Designing a minibinder against propanediol dehydratase

The target is a bacterial propanediol dehydratase, possibly just one domain of it.

Target sequence: MYVEQERPTVKIFFHEGPRSAALLRQIGFGLEEEGIPYEAVADSSEDEACGLAWNAARASQMEVGIGIDAGTVALHYAKLDRDRPLLKTAAASDSEEIRVIGTNAGRLVKKLPLKITESIVDKVVK

The site runs from a strand bearing L86, across a loop that includes P113, L114 and I116, to a helix with V121, V124 and V125. Alongside these hydrophobic target residues are charged ones such as R84 and E118.

Starting binder, 65 residues: QNVPQRMTKEEFLAYLRKGKKLYEEDLKNGNYDHADMPLTLLWSAYVQRYGEISKEDFEKILLSL

Backbone model:
């Protein structure tokens, strides 16, 4: 049986919306900075970024996924519980914070230490 | 921006200890895959402040706090 195999990429599953192009551009810059290939797919199978990210991580041979809904960007890893993504940030966040999601997706693939920002420190403390 | 380097030593130790509690809670509850989340975030902050250390060696430091 022949099966066409997808190349290993980080997957980004997103709801189309007014922020989509800008969000994908900044996330892409972060992933490109880390040298990690990625593929963005418009997807409506889940209502929220967390579920989209989880599905993206499970579809990724690199086991890393990003989900985008109208209000949230989530970074997920295939081995985590669906409802507990690695990172979340508001879709309205500064472009640098959005870019860091892409950077950290790439670093997660490479098993490198993540970039720690103030919002990430707050997540652990709270 | 290097938030971990800007924290005082006391603030950073408090941060590590709070994260250790989350890590130990996951381990206690059998959530071994999820325990990787606090461990990875704390390790990353430690490296950013103090320089490179393996995740395994960092875990030993964390558990000793």
């Amino acid at each position: 049986m022949y099966v066409e195999q997808e190349r290993p990429t980080v997957k980004i599953f997103f709801h189309e919306g007014p922020r989509s192009a800008a969000l994908l551009r900044q996330i892409g810059f972060g992933l490109e900075e880390e040298g990690i290939p990625y593929e963005a797919v418009a997807d409506s199978s889940e209502d929220e970024a967390c579920g989209l990210a989880w599905n993206a991580a499970r579809a990724s041979q690199m086991e890393v996924g990003i989900g985008i809904d109208a209000g949230t960007v989530a970074l997920h890893y295939a081995k985590l519980d669906r409802d507990r993504p690695l990172l979340k940030t508001a879709a309205a966040s500064d472009s640098e914070e959005i870019r860091v999601i892409g950077t950290n997706a790439g670093r997660l693939v490479k098993k490198l230490p993540l970039k720690i920002t103030e919002s990430i420190v707050d997540k652990v403390v709270k | 921006q290097n938030v971990p380097q800007r924290m005082t030593k006391e603030e950073f130790l408090a941060y590590l200890r709070k994260g250790k509690k989350l890590y130990e809670e996951d381990l206690k509850n059998g959530n071994y895959d999820h325990a990787d989340m606090p461990l990875t975030l704390l390790w990353s902050a430690y490296v950013q402040r103090y320089g490179e250390i393996s995740k395994e060696d960092f875990e030993k430091i964390l558990l000793s706090l």

Each round mutates the best design so far and is judged against it, and every mutation is in the binder. All structures and outcomes are computed, not measured, and may be mistaken.

Round 1. How would you rate P4->F/S44->T: helps, hurts or neutral? Result: it is predicted to hurt badly. In the starting binder, loop residue P4 rests on target I116, while S44 in helix 2 lies against target P113, L114 and I116 and hydrogen-bonds to the L114 backbone. The variant cannot be placed reliably on the target, and this round alone cannot say which mutation is responsible.

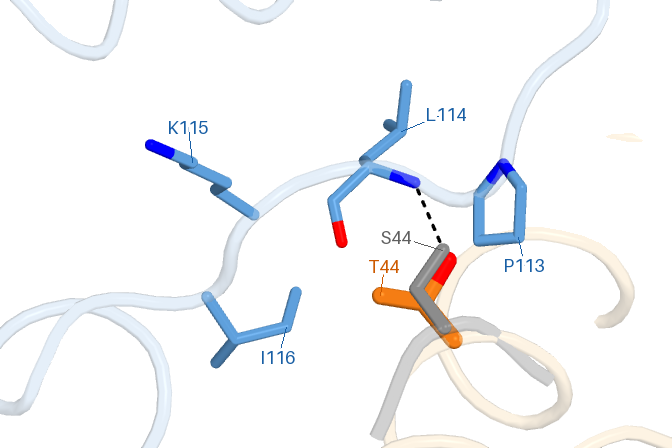
S44->T beside target P113, L114, K115 and I116, with the old side chain gray, the new one orange and target residues blue. In every panel, a dashed line is a polar contact in that particular model; the text counts only contacts that most of the models share.

Round 2. What does P4->F alone do to how well the binder recognises the target? Result: predicted recognition improves greatly, and the mutation is kept. The phenylalanine holds target I116 and also reaches V121, plausibly covering more hydrophobic surface than proline can. Binder Y15 gains a hydrogen bond to the target V121 backbone and binder L22 meets target V125 and K126, though binder A45 leaves I116. The comparison also points to S44->T as the trouble in round 1.

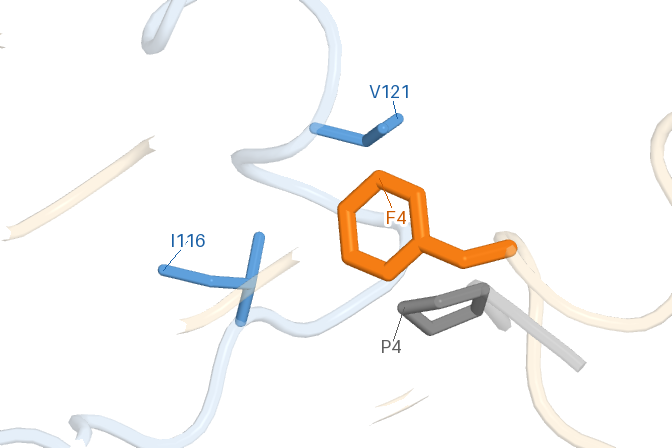
P4->F with target I116 and V121.

Round 3. Gain, loss or no change from F4->L/R6->L/D33->E? Result: a predicted loss. L4 still touches target I116 and V121, and E33 in helix 2 still touches target K79, but leucine at loop position 6 cannot keep the arginine's salt bridge to target E118. Binder Y15 also loses its hydrogen bond, while binder H34 gains one to the target R84 backbone. The missing charge and the smaller residue at position 4 are both plausible causes.

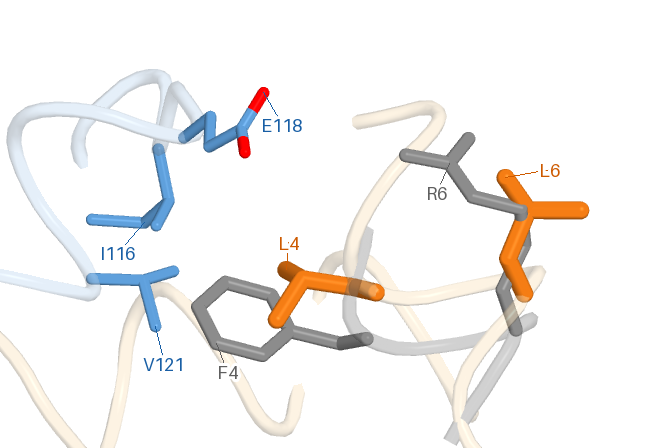
F4->L/R6->L near target I116, E118 and V121.

Round 4. Is the M37->F/L42->F variant predicted to bind more strongly? Result: no, it is expected to bind far more weakly. In helix 2, M37 lies on target L80 and L86, whereas F37 keeps only L80. F42 settles on target V124, which leucine merely grazes, yet binder Y15 loses its hydrogen bond and binder L22 leaves target V125 and K126. Together the rigid rings may disturb how the helices sit.

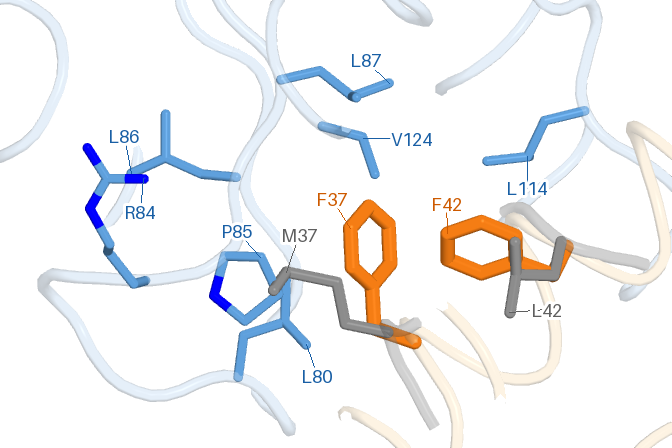
M37->F/L42->F among target residues including L80, L86 and V124.

Round 5. Imagine a binder that differs from the best design so far only by R6->E/G19->A: how would its affinity compare? Result: much lower predicted affinity, with no dependable bound arrangement. E6 puts a negative charge where arginine pairs with target E118, and A19 adds a methyl group where helix 1 skims target V125. Repulsion, crowding or both could be at work.

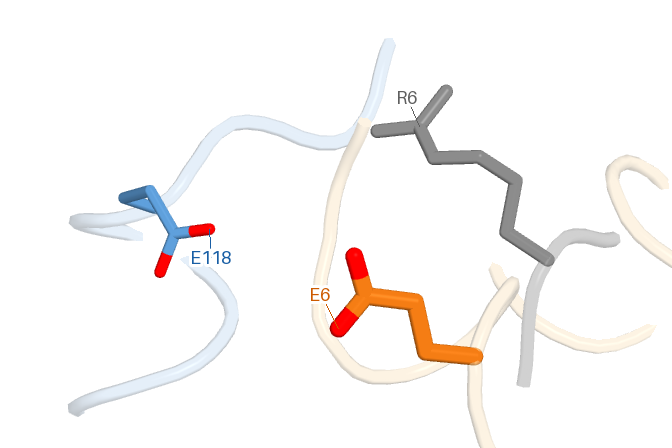
R6->E beside target E118.

Round 6. Does L42->I help, hurt or make no difference? Result: it hurts, by prediction. L42 only brushes target V124 and V125, and isoleucine brushes V125 alone. Elsewhere, binder Y15 leaves target V124, binder L22 leaves target K126, and binder H34 loses its hydrogen bond to the target D81 backbone. Position 42 may therefore matter mainly by supporting other interface residues.

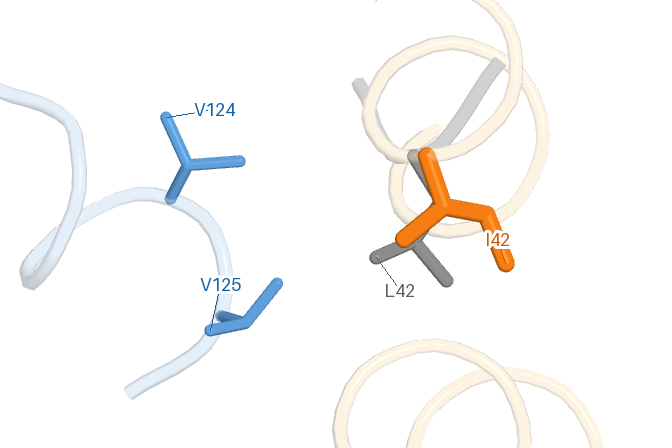
L42->I with target V124 and V125.

Round 7. How does L41->I affect recognition of the target? Result: modelled recognition suffers severely. From helix 2, L41 spans target L86 and V124, while isoleucine retains only V124, and binder L22 slips off target K126. The isomers are similarly hydrophobic, so shape is the likely issue: branching next to the backbone puts the bulk in a different place.

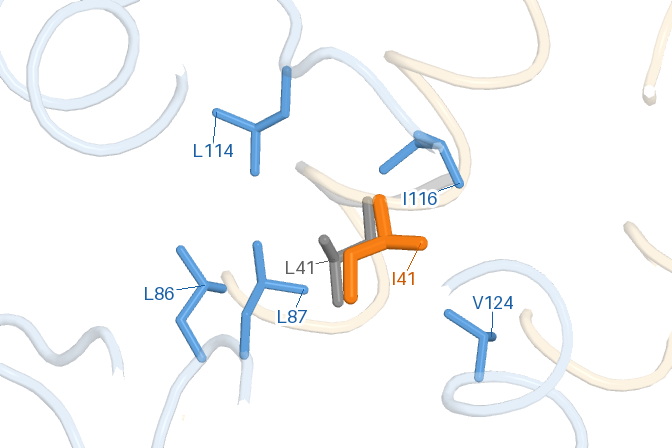
L41->I amid target L86, L87, L114, I116 and V124.

Round 8. Is Y15->R a gain, a loss or no change? Result: a computed loss. Y15 in helix 1 covers target V121, V124 and V125. Arginine hydrogen-bonds to their backbones, forms a salt bridge with target D122 and touches K126, but gives up the packing on the valines. Binder D26 also loses its salt bridge to target R84. The new polar contacts, which compete with water, apparently fail to repay these losses.

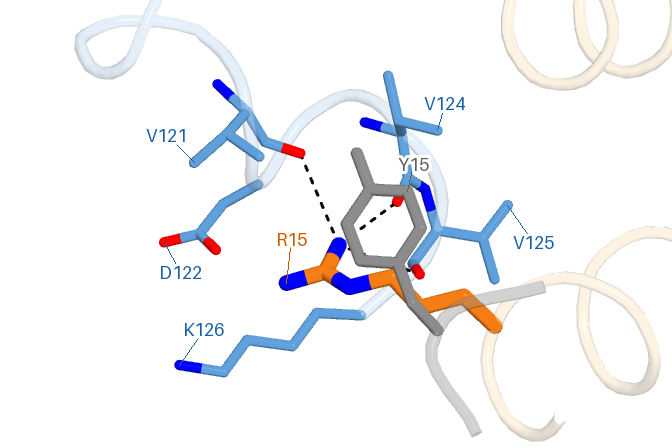
Y15->R with target V121, D122, V124, V125 and K126.

Round 9. Should we expect E25->K/Q48->M to bind more strongly? Result: yes, stronger binding is predicted, and both mutations carry forward. In helix 2, M48 gives up glutamine's hydrogen bond to the target I116 backbone but lies against K115 as well as I116, which may suit a flexible nonpolar chain. Position 25 in helix 1 has no lasting target contact either way, although its charge reversal could contribute indirectly.

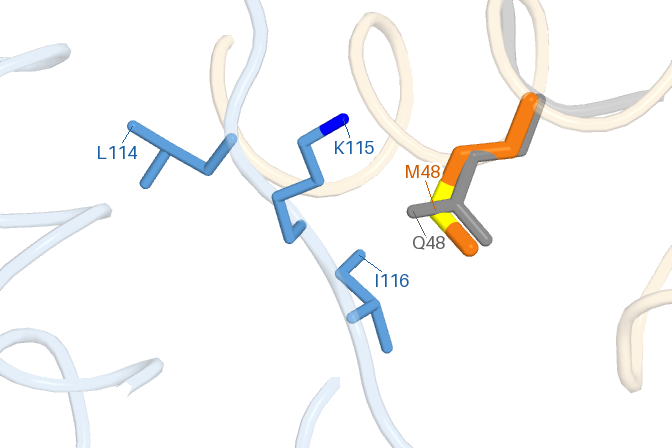
Q48->M beside target L114, K115 and I116.

Round 10. Suppose the only changes are L22->V/D26->E/P38->V: how does affinity compare? Result: predicted affinity is higher, and all three are kept. In helix 1, V22 holds target V125 but releases K126, and E26 preserves the salt bridge to target R84. Binder M37 now reaches target L108, while binder H34 loses a hydrogen bond to R84. Position 38 makes no stable target contact, but removing a proline may steady helix 2. No single mutation can take the credit.

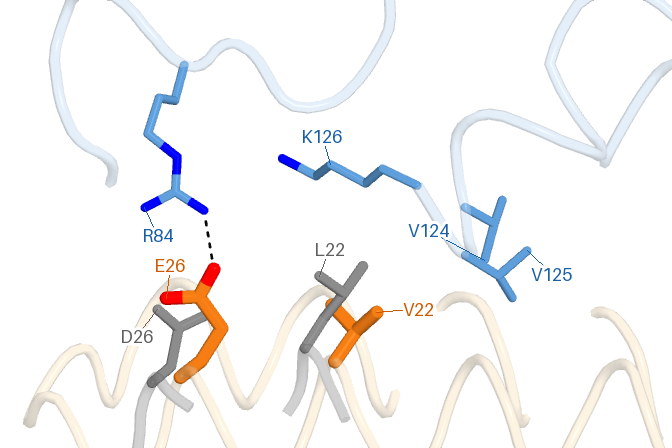
L22->V/D26->E with target R84, V124, V125 and K126.

Round 11. How do you rate M48->Y: helpful, harmful or neutral? Result: very harmful, as modelled. Tyrosine keeps target I116 but loses K115, and binder V3, V22 and L41 come away from target E118, V125 and I116 respectively. A stiff ring probably cannot follow this loop as methionine does.

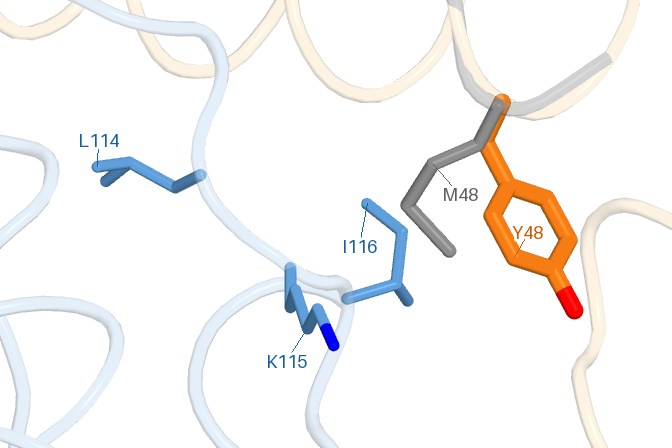
M48->Y near target L114, K115 and I116.

Round 12. What happens to recognition with V3->A/M37->Q/M48->I? Result: it is predicted to suffer greatly. Loop residue V3 contacts target E118 and V121, whereas alanine hardly reaches E118. Polar Q37 keeps target L86 but loses L80 and L108, and I48 loses target K115. The binder shifts, and its L41 leaves target I116. Packing thins at every mutated position, so the blame cannot be assigned to one.

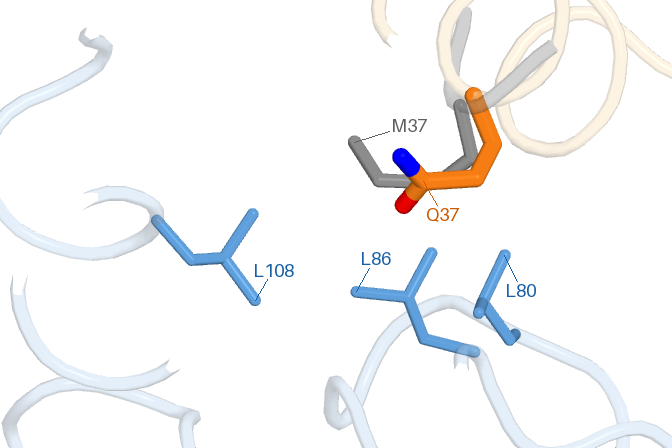
M37->Q with target L80, L86 and L108.

Round 13. Gain, loss or no change from S44->I? Result: a large predicted loss, with no trustworthy placement on the target. Serine fits against target P113, L114 and I116 while hydrogen-bonding to the L114 backbone. Isoleucine is bulkier and has no hydroxyl. Since threonine keeps a hydroxyl and also fares badly, space here seems very tight.

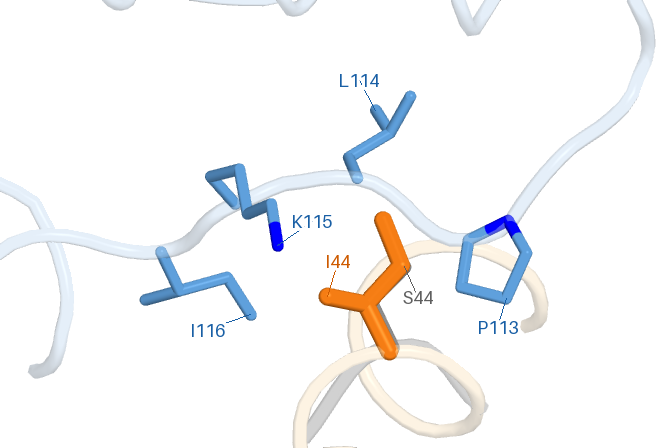
S44->I, laid onto the earlier design's pose, with target P113, L114, K115 and I116.

Round 14. Is M37->W/V47->F predicted to tighten binding? Result: no, the computed binding is weaker. Tryptophan keeps target L86 but trades L80 and L108 for L87 and L114. F47 in helix 2 rests on target P113 just as valine does. The trade at position 37 may be a poor one, though the added bulk at 47 could also cost something.

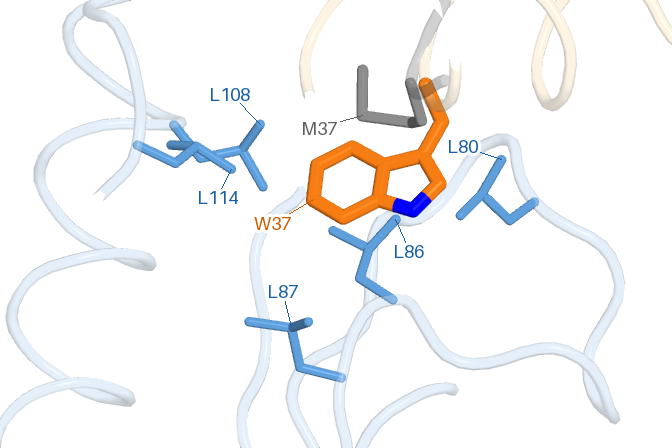
M37->W among target L80, L86, L87, L108 and L114.

Round 15. Picture the best design so far with just F4->S/S44->A: where would its affinity stand? Result: far lower, by prediction, and no convincing complex emerges. S4 removes the ring that covers target I116 and V121, and A44 removes the hydroxyl available to the target L114 backbone. Alanine should be small enough to fit, but the accompanying mutation keeps us from weighing that hydrogen bond alone.

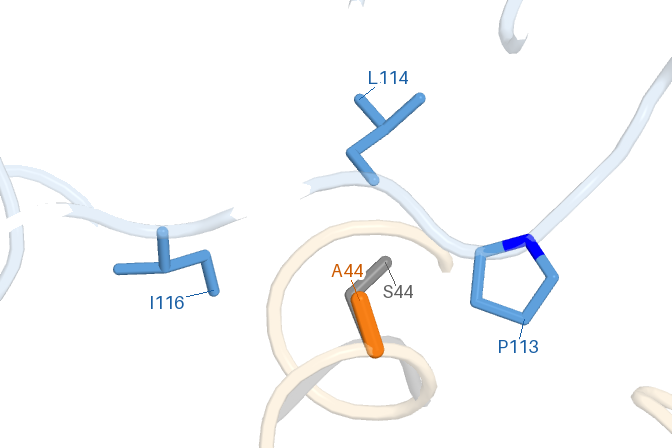
S44->A, laid onto the earlier design's pose, with target P113, L114 and I116.

Round 16. Does L42->Y/V47->I help, hurt or leave things level? Result: it is predicted to hurt. Y42 presses on target V124 and V125 and hydrogen-bonds to the V125 backbone, while I47 stays on target P113. However, binder Y15, V22 and L41 lose target V124, V125 and I116 respectively. The tyrosine may be gaining its contacts at its neighbours' expense.

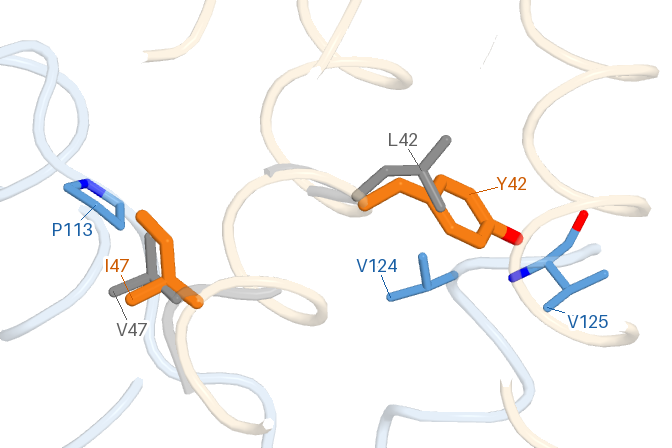
L42->Y/V47->I with target P113, V124 and V125.

Round 17. Can you say how Y15->M/M37->L/L41->V affects recognition? Result: predicted recognition falls sharply. M15 keeps only target V121, without the hydrogen bond, L37 misses target L108, and V41 exchanges target I116 for V121. The salt bridges from binder R6 and E26 also vanish, although binder F4 and M7 pick up target E118. Staying hydrophobic seems insufficient when length and shape change together.

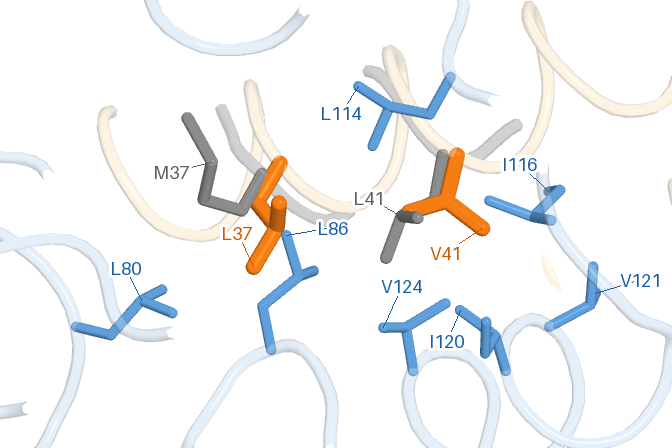
L41->V/M37->L among target residues including L80, L86, I116, V121 and V124.

Round 18. Does K18->L bring a gain, a loss or no change? Result: essentially no predicted change, so K18 stays. Both side chains lean on target V125 from helix 1. The contact probably uses the hydrocarbon part of lysine, which leucine can replace.

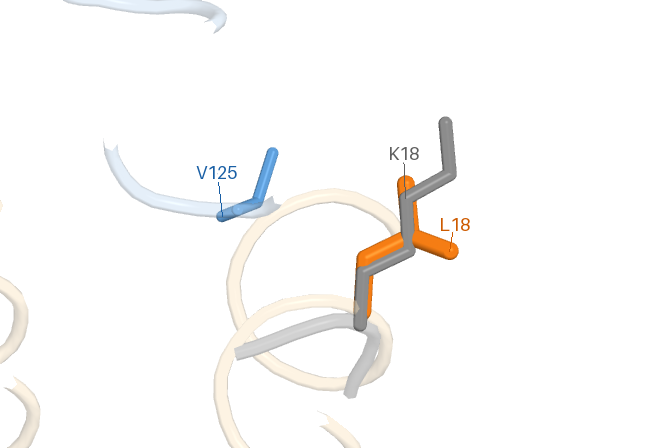
K18->L beside target V125.

Round 19. Is V22->L/E26->D/T40->I expected to bind more strongly? Result: no, it is predicted to bind more weakly. L22 keeps target V125, D26 still pairs with target R84, and I40 in helix 2 touches target L114 as threonine does. Binder M37 gains target Y77, while binder L41 loses target I116. These contacts do not clearly explain the decline, and the two reversions cannot be separated from T40->I.

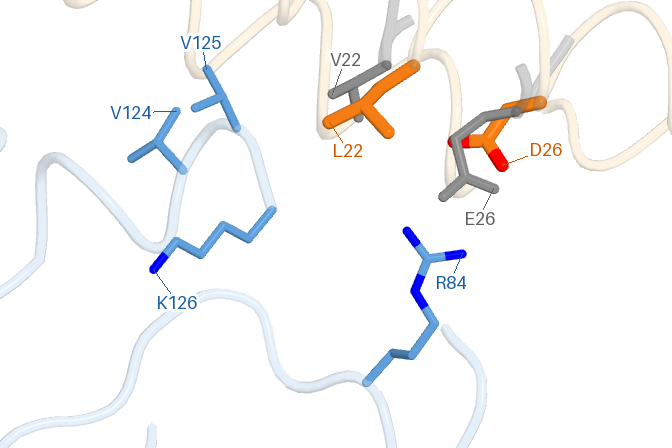
V22->L/E26->D with target R84, V124, V125 and K126.

The best design overall comes from round 10. It carries P4->F/L22->V/E25->K/D26->E/P38->V/Q48->M and is predicted to bind far better than the start, with a confidently modelled interface.

Final sequence: QNVFQRMTKEEFLAYLRKGKKVYEKELKNGNYDHADMVLTLLWSAYVMRYGEISKEDFEKILLSL

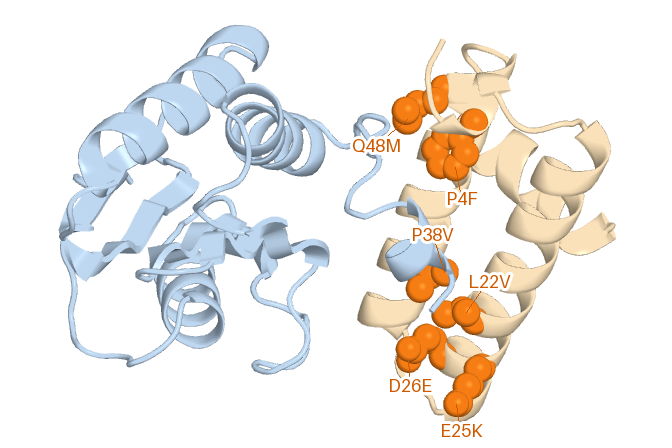
The whole final complex, with the target pale blue, the binder pale orange and side chains that differ from the start as orange spheres.

What, then, does this target want from a binder? The predictions favor closely fitted hydrophobic cover. The clearest gain is binder F4 over target I116 and V121. Tyrosine at binder position 15 suits target V121, V124 and V125, and leucine at 41 suits target I116 and V124. Flexible methionine is favored at 48, along target K115 and I116, and at 37, among target L80, L86 and L108, although 37 is only ever changed alongside other positions.

The predictions also favor a small serine at binder position 44, hydrogen-bonded to the target L114 backbone, with binder T40, W43 and V47 lining the same target loop. Binder H34 meets target L80, D81 and R84, and the best design pairs a positive residue at 6 with target E118 and a negative one at 26 with target R84. Position 18 accepts lysine or leucine.

What do the predictions advise against? Avoid branching next to the backbone at binder positions 41, 42 and 44, arginine at 15 and tyrosine at 48. With less certainty, avoid rings at 37 and 42 and the removal of the positive charge at 6. A side chain that adds contacts of its own can still lower predicted binding, so always check what the rest of the interface gives up.